A loop histidine flanked by prolines was the most distinctive residue of the site on the target, a threonylcarbamoyl-AMP synthase from Pseudomonadota. The starting design, a 63-residue minibinder, covered this histidine and a neighbouring, largely nonpolar surface. All structures and binding outcomes reported here were computed, not measured.

Target sequence: MTGRGTRRRALRPRAAAAVIRSGGVVAYPTEAVYGLGCAPCNRTAVQRLLRIKGRAQAKGLILVAADPAQLTPFLAPVDPALQDRALATWPGPVTWLWPAAPHTPRWLTGDHDTLAVRVTDHPLAAALCRHAGTALVSTSANRSDAPPCRHAQAVDDTLGHGLDLILAGDTGGRDRPSEIRDLGSGRVLRPGG

Starting binder: MKFDYGYYIRNNPSVRRQFKQIFREEFKSEGDLSKKEFLKRYKKKYGKYAEILWEIYKEVKKE

Backbone model:
């Protein structure tokens, strides 16, 4: 392995997906900023992602998916009206706090009874989820107390030694990360842009 | 876009694989549940979908 350099970067989501399936931690572009991702059911990968980010497990993580089927194992069934509330915003930049399934790993929910989930309209993020065959953990690609990264070089400069691969590409052009809303109440917990 | 929870559990191979992985981890140190015990434990949380999940549970326990 070379240190900084082109071998840590890929342009094709298939390559990044293979790293994810192998338990790696990957950076990838999203609607506004670069995110960090890994396989949600791989505890070692998630714990490593949390260490790279400097994030407490108690805070929970977002799952990003290419389609709602990928989220199904992690979500409790809810009334159709609530399903429609979320589906009306997807694919899109809205993250919903959805009641977690009883079996959803605690390393995803943290101390919460809900799981933050989104079906993304970002083409590279969606392709990555499709090729990986699973929803992905997603958090911004920066240390918890640092500003987010908007291009691959910034990610490489700040986190590159900790990552297995950077999927390089343009972010989606939004100014701010996704809106976060509670599914049951509809309340906005974090406005988006 | 449509979210059909039961359809995905019955028919989507990736969803079924993920449930199997979850069940392997959760039940690896627990004795086998009968169908009645499984449904009693999970009907409240999964409702009508508990029967579909029972079939996945059986597949995991036969491995």

Each mutant was built on the best design so far, called the baseline, and compared with it. Edits always refer to binder residues.

## Mutant 1: K2→R

The K2→R mutant was predicted to lose affinity and was not kept. K2, in the binder's N-terminal loop, had only grazed target P68 and L87, and with arginine there was no reliable pose. The edit preserved the charge, and such marginal contacts did not explain the loss.

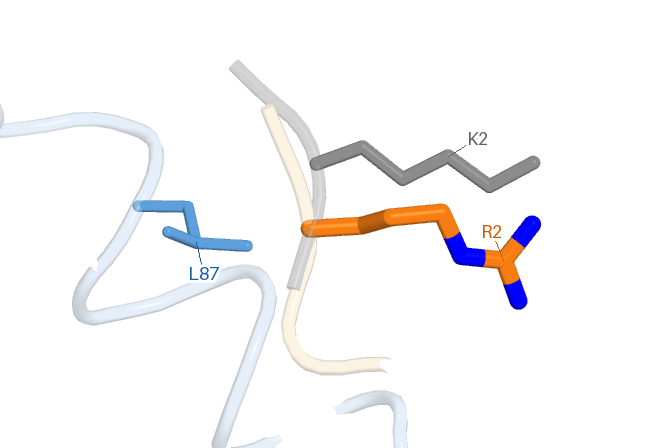
K2→R beside target L87, with the old side chain in gray, the new one in orange and target residues in blue. Each close-up shows one of several predicted models, with close polar atoms joined by dashes; a bond that most other predictions lack is treated as absent in the text.

## Mutant 2: Q18→M

Computationally, the binder carrying Q18→M bound far less favorably than the baseline. Q18, on helix 2, had rested on target P73 and hydrogen-bonded to T134, whereas the mutant could not be placed with confidence. Methionine is similar in length but lacks the amide, suggesting that the polar tip mattered. The edit was dropped.

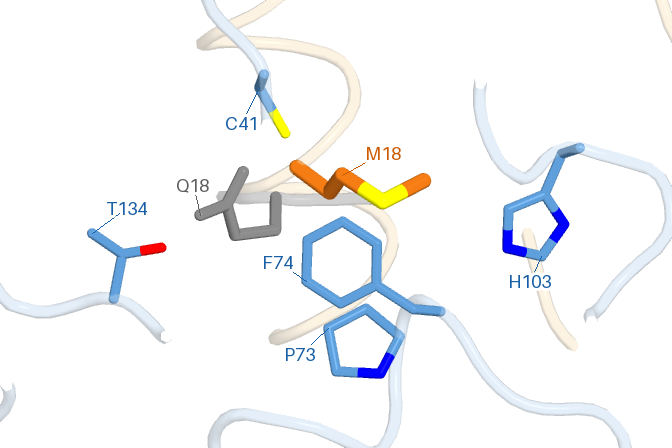
Q18→M with target C41, P73, F74, H103 and T134.

## Mutant 3: I22→L

For the I22→L mutant, predicted binding improved. I22, on helix 2, had packed against target H103, while leucine reached C41, P73, F74 and P105. Branching farther from the backbone probably let it fit this nonpolar patch. Binder F3 also gained a backbone hydrogen bond to target Q83, although binder Y8 left P68. This mutant became the baseline.

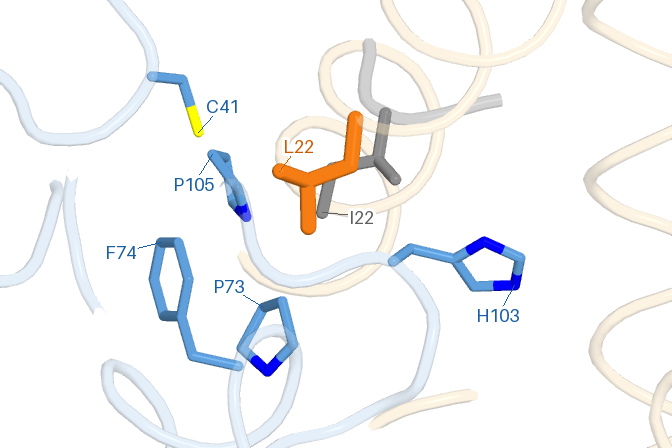
I22→L among target C41, P73, F74, H103 and P105.

## Mutant 4: M1→R

With M1→R, modelled binding dropped sharply. The N-terminal methionine had lain against target P68, L87, W90 and P91, and its replacement left no dependable pose. A charged guanidinium group was probably a poor match for this hydrophobic surface, and M1 was retained.

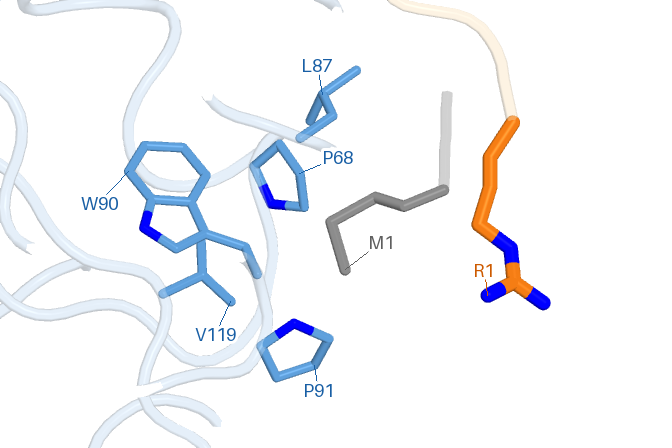
M1→R, with the mutant laid onto the earlier pose, near target P68, L87, W90, P91 and V119.

## Mutant 5: Y5→W

With Y5→W in place, the binder appeared in the model to underperform the baseline. Y5, on helix 1, had contacted target T72 and P77 and hydrogen-bonded to the L75 backbone. Tryptophan instead bonded to the T72 backbone and lay against A101 and H103. Binder M1 lost target W90 and P91, and binder F3 lost L87, suggesting that in this setting the larger ring displaced the N-terminal loop. The baseline stood.

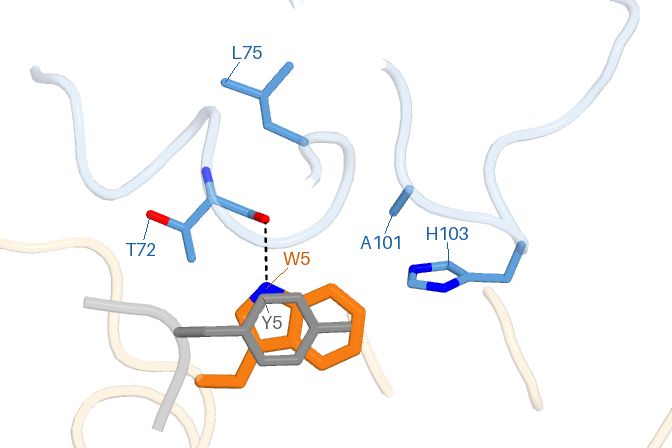
Y5→W, with the old binder laid onto the new pose, near target T72, L75, A101 and H103.

## Mutant 6: M1→V, Y8→I and Y46→L

The computed outcome of M1→V, Y8→I and Y46→L together was strongly negative for binding. V1 gave up the methionine's packing and only brushed target L87. I8, on helix 1, kept the contacts with target A69 and T72. L46, on helix 3, barely reached target H103, where tyrosine had covered A101, P102 and H103. The shorter side chains at positions 1 and 46 were plausible causes, but no edit was isolated and none was kept.

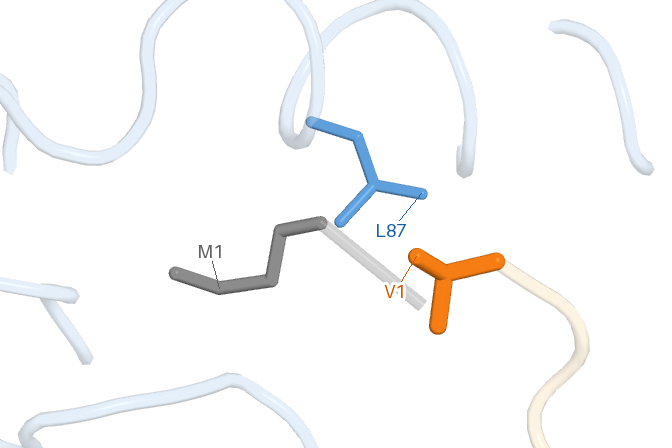
M1→V beside target L87, with the old binder laid onto the new pose.

## Mutant 7: K45→S

The K45→S mutant was predicted to gain affinity and became the baseline. K45, on helix 3, had packed on target P102, whereas serine only skimmed A76 and P77. Elsewhere, binder F3 traded target T72 for L71 and W90, and binder Y5 gained a hydrogen bond to the A76 backbone, while binder E26 lost its bond to H103. Removing a long, charged side chain may have let the binder settle differently.

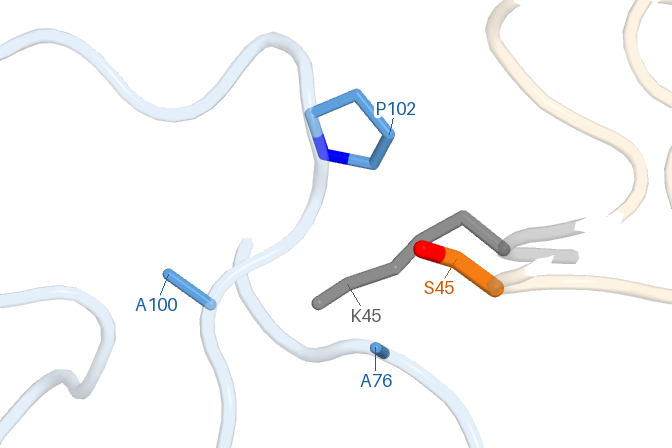
K45→S with target A76, A100 and P102.

## Mutant 8: F3→L

Computationally, the binder carrying F3→L bound comparably to the baseline, which was retained. F3, in the N-terminal loop, had touched target P68, L71, L75, Q83, L87, W90 and W98. Leucine kept only P68, Q83 and W98, with a backbone hydrogen bond to Q83. The ring's wider reach therefore seemed dispensable.

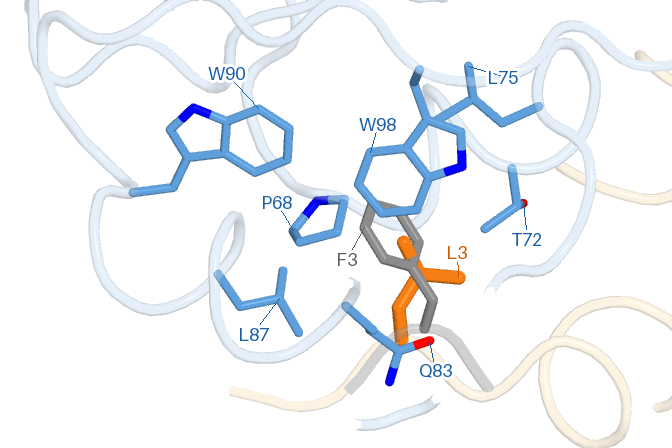
F3→L among target P68, T72, L75, Q83, L87, W90 and W98.

## Mutant 9: F19→A

For the F19→A mutant, predicted binding deteriorated severely. F19, on helix 2, had packed against target P73 and H103, and the alanine mutant had no convincing pose. A methyl group was probably too small to cover the proline or support neighbouring binder side chains. The edit was discarded.

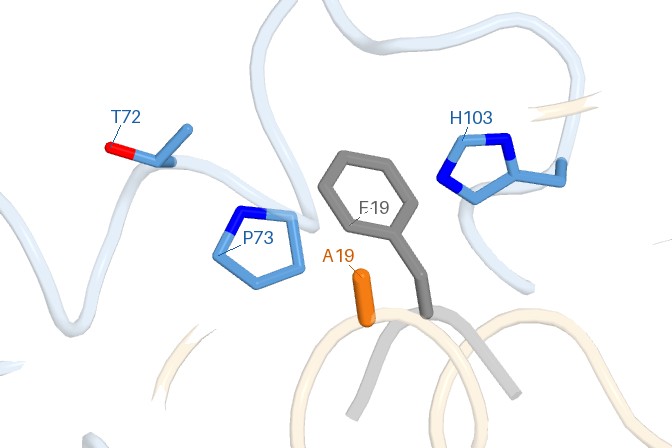
F19→A, with the mutant laid onto the earlier pose, near target T72, P73 and H103.

## Mutant 10: E25→D

After E25→D, binding fell steeply in the model, and the edit was dropped. E25, on helix 2, had leaned on target W107, whereas aspartate made no steady contact. Binder F3 also lost target L71, L75 and W90. Since the charge was unchanged, glutamate's extra length or its greater preference for helices may have mattered.

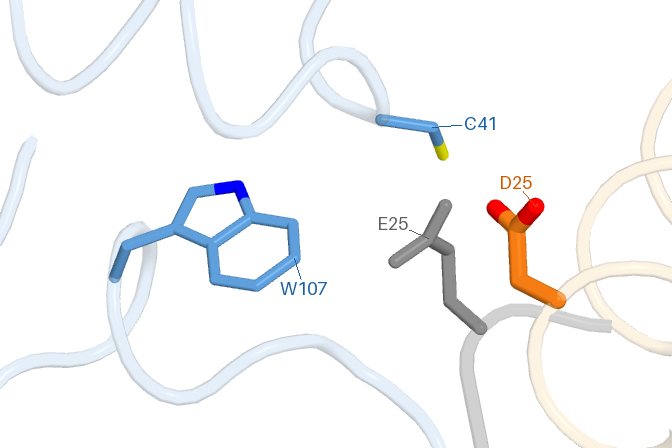
E25→D with target C41 and W107.

## Mutant 11: K2→I

With K2→I in place, the binder appeared to match the baseline in predicted binding. Lysine had grazed target L87, and isoleucine grazed P68 and L87, while binder F3 lost L71. This peripheral position apparently did not need a positive charge. The edit was not carried forward.

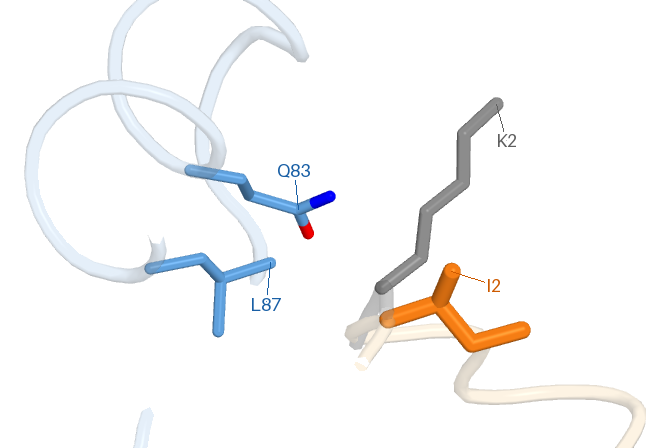
K2→I with target Q83 and L87.

## Mutant 12: F19→L

The computed outcome of F19→L was positive for binding, making this mutant the baseline. Leucine kept phenylalanine's contact with target P73 but not with H103. Binder Y5 exchanged its hydrogen bond to the target L75 backbone for one to W98, and binder V15 regained T72. The gain came even though binder R41 lost target P102 and binder K28 approached the like-charged target R43. Given the alanine result, position 19 seemed to need hydrophobic bulk, with leucine fitting better than a ring.

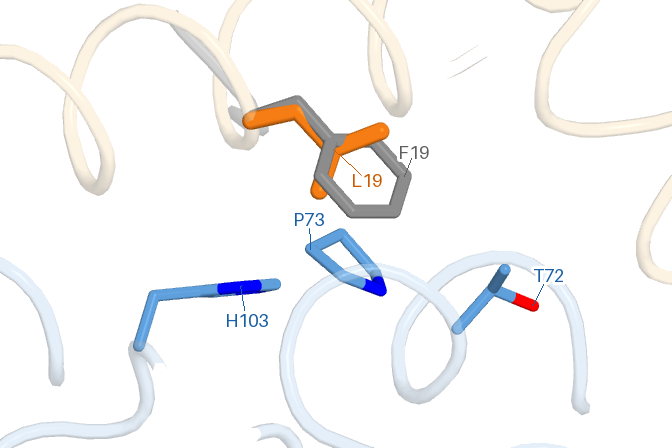
F19→L with target T72, P73 and H103.

## Mutant 13: L22→H

The L22→H mutant was predicted to lose much of its affinity and was set aside. L22 had nestled among target C41, P73, F74, H103 and P105, and histidine yielded no trustworthy pose. A flat, polar imidazole probably suited this mostly nonpolar patch less well than either aliphatic side chain.

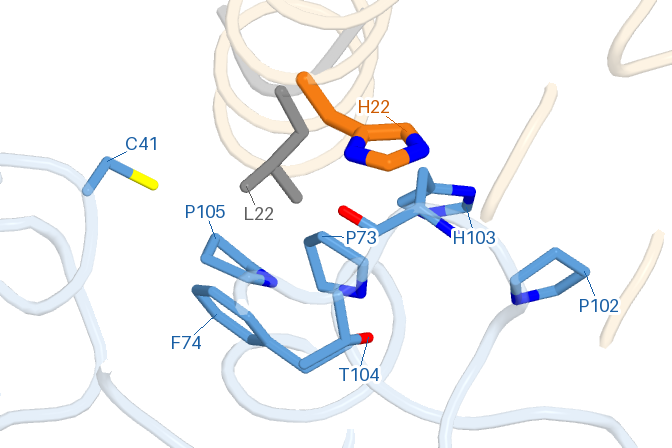
L22→H, with the mutant laid onto the earlier pose, near target C41, P73, F74, H103 and P105.

## Mutant 14: S14→D

Computationally, the binder carrying S14→D bound about as well as the baseline. S14, on helix 2, had hydrogen-bonded to the backbone of target G133, whereas aspartate simply rested against that residue. Binder Y5 switched its bond from target W98 back to L75. The serine bond thus seemed nonessential, and the baseline was unchanged.

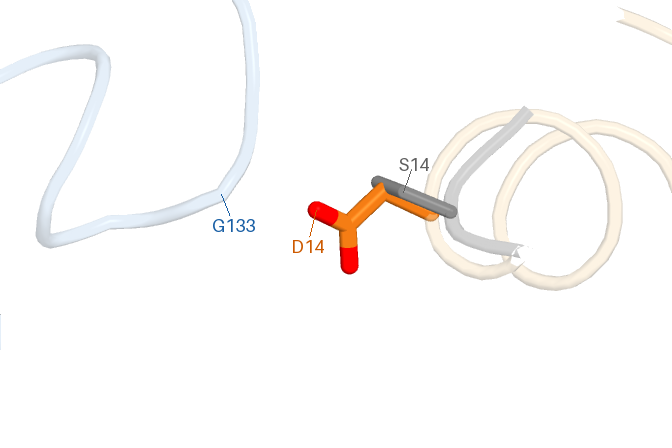
S14→D beside target G133.

## Mutant 15: F3→L, Y5→W and Y8→L

For the mutant combining F3→L, Y5→W and Y8→L, predicted binding improved, and all three edits were kept. L3 held target P68 and Q83 and added T72, but gave up L75, L87 and W98. W5 preserved tyrosine's packing on target T72, L75, A76 and P77, and hydrogen-bonded to Q83 in place of A76 and W98. L8 kept target A69 but left T72.

On earlier baselines, F3→L alone had been neutral and Y5→W alone unfavorable. The smaller neighbours may have made room for tryptophan, but the baseline had also changed, and no single edit could be credited.

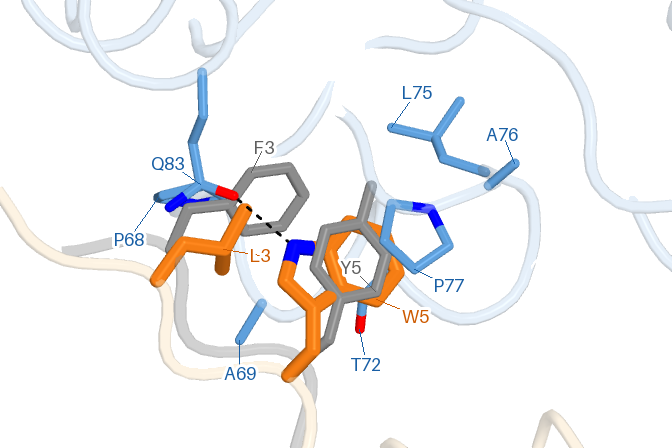
Y5→W and F3→L with target P68, A69, T72, L75, A76, P77 and Q83.

## Mutant 16: L3→F, Q21→R and Y42→Q

With L3→F, Q21→R and Y42→Q, modelled binding dropped markedly. F3 traded target T72 for L87, and R21, on helix 2, touched target C41 as glutamine had. Y42, on helix 3, had packed on target P102 and hydrogen-bonded to H103, whereas Q42 barely met P102. Binder W5, R17 and E25 also lost their links to target Q83, G133 and W107, respectively. Losing the tyrosine or crowding W5 may have contributed, but the edits were not separated and all were discarded.

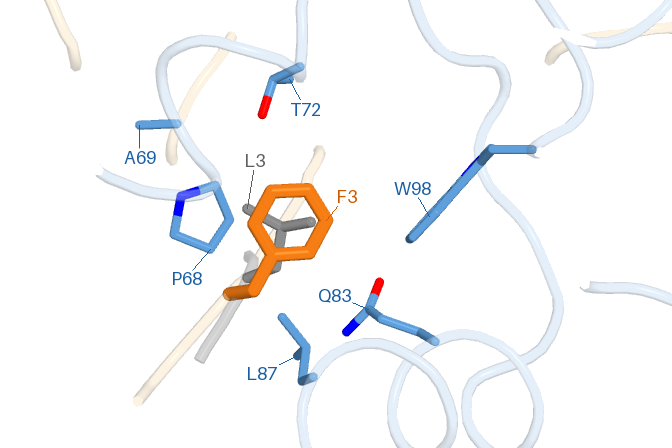
L3→F with target P68, A69, T72, Q83, L87 and W98.

## Mutant 17: F23→N

With F23→N in place, the binder appeared in the model to fall far short of the baseline, and the edit was not kept. Both side chains at this helix 2 position touched target H103, so the direct contact did not explain the loss. Binder R17, L22 and E25 lost target G133, H103 and W107, respectively, suggesting that the phenyl ring had helped position the helix.

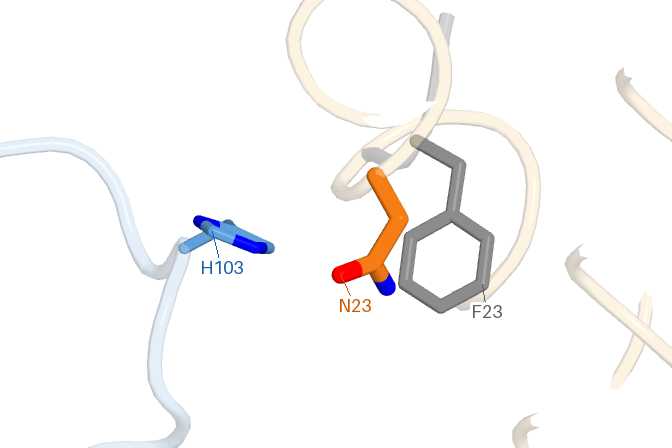
F23→N beside target H103.

## The final design and the target's preferences

Mutant 15 was the best design overall, carrying F3→L, Y5→W, Y8→L, F19→L, I22→L and K45→S. It was predicted to bind far better than the starting design, with a confidently modelled interface.

Final binder: MKLDWGYLIRNNPSVRRQLKQLFREEFKSEGDLSKKEFLKRYKKSYGKYAEILWEIYKEVKKE

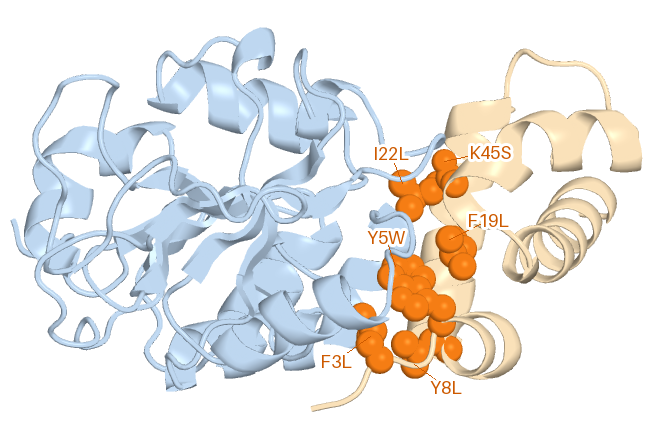
The whole final complex, with the target in pale blue, the binder in pale orange and side chains that differ from the start as orange spheres.

The predictions favored a largely hydrophobic face on binder helix 2, with L19 on target P73, L22 in the patch formed by C41, P73, F74, H103 and P105, and F23 against H103. Flanking these, they favored binder Q18, whose amide bonded to target T134, and binder E25, long enough to reach W107. Near the N-terminus, they favored M1 on target P68 and L87, and W5 along T72, L75, A76 and P77, the latter only in a design that also had L3 and L8. On helix 3, a small serine was preferred to lysine at position 45. Binder Y42 and Y46 lined the target loop around P102, although they were replaced only alongside other edits.

The predictions disfavored arginine at binder positions 1 and 2, methionine at 18, shortening to alanine at 19 or aspartate at 25, and polar replacements at 22 and 23. Isoleucine at 2 and aspartate at 14 were tolerated without benefit. Overall, the models favored well-fitted nonpolar side chains supported by selected hydrogen bonds, rather than simply the largest side chain at each position.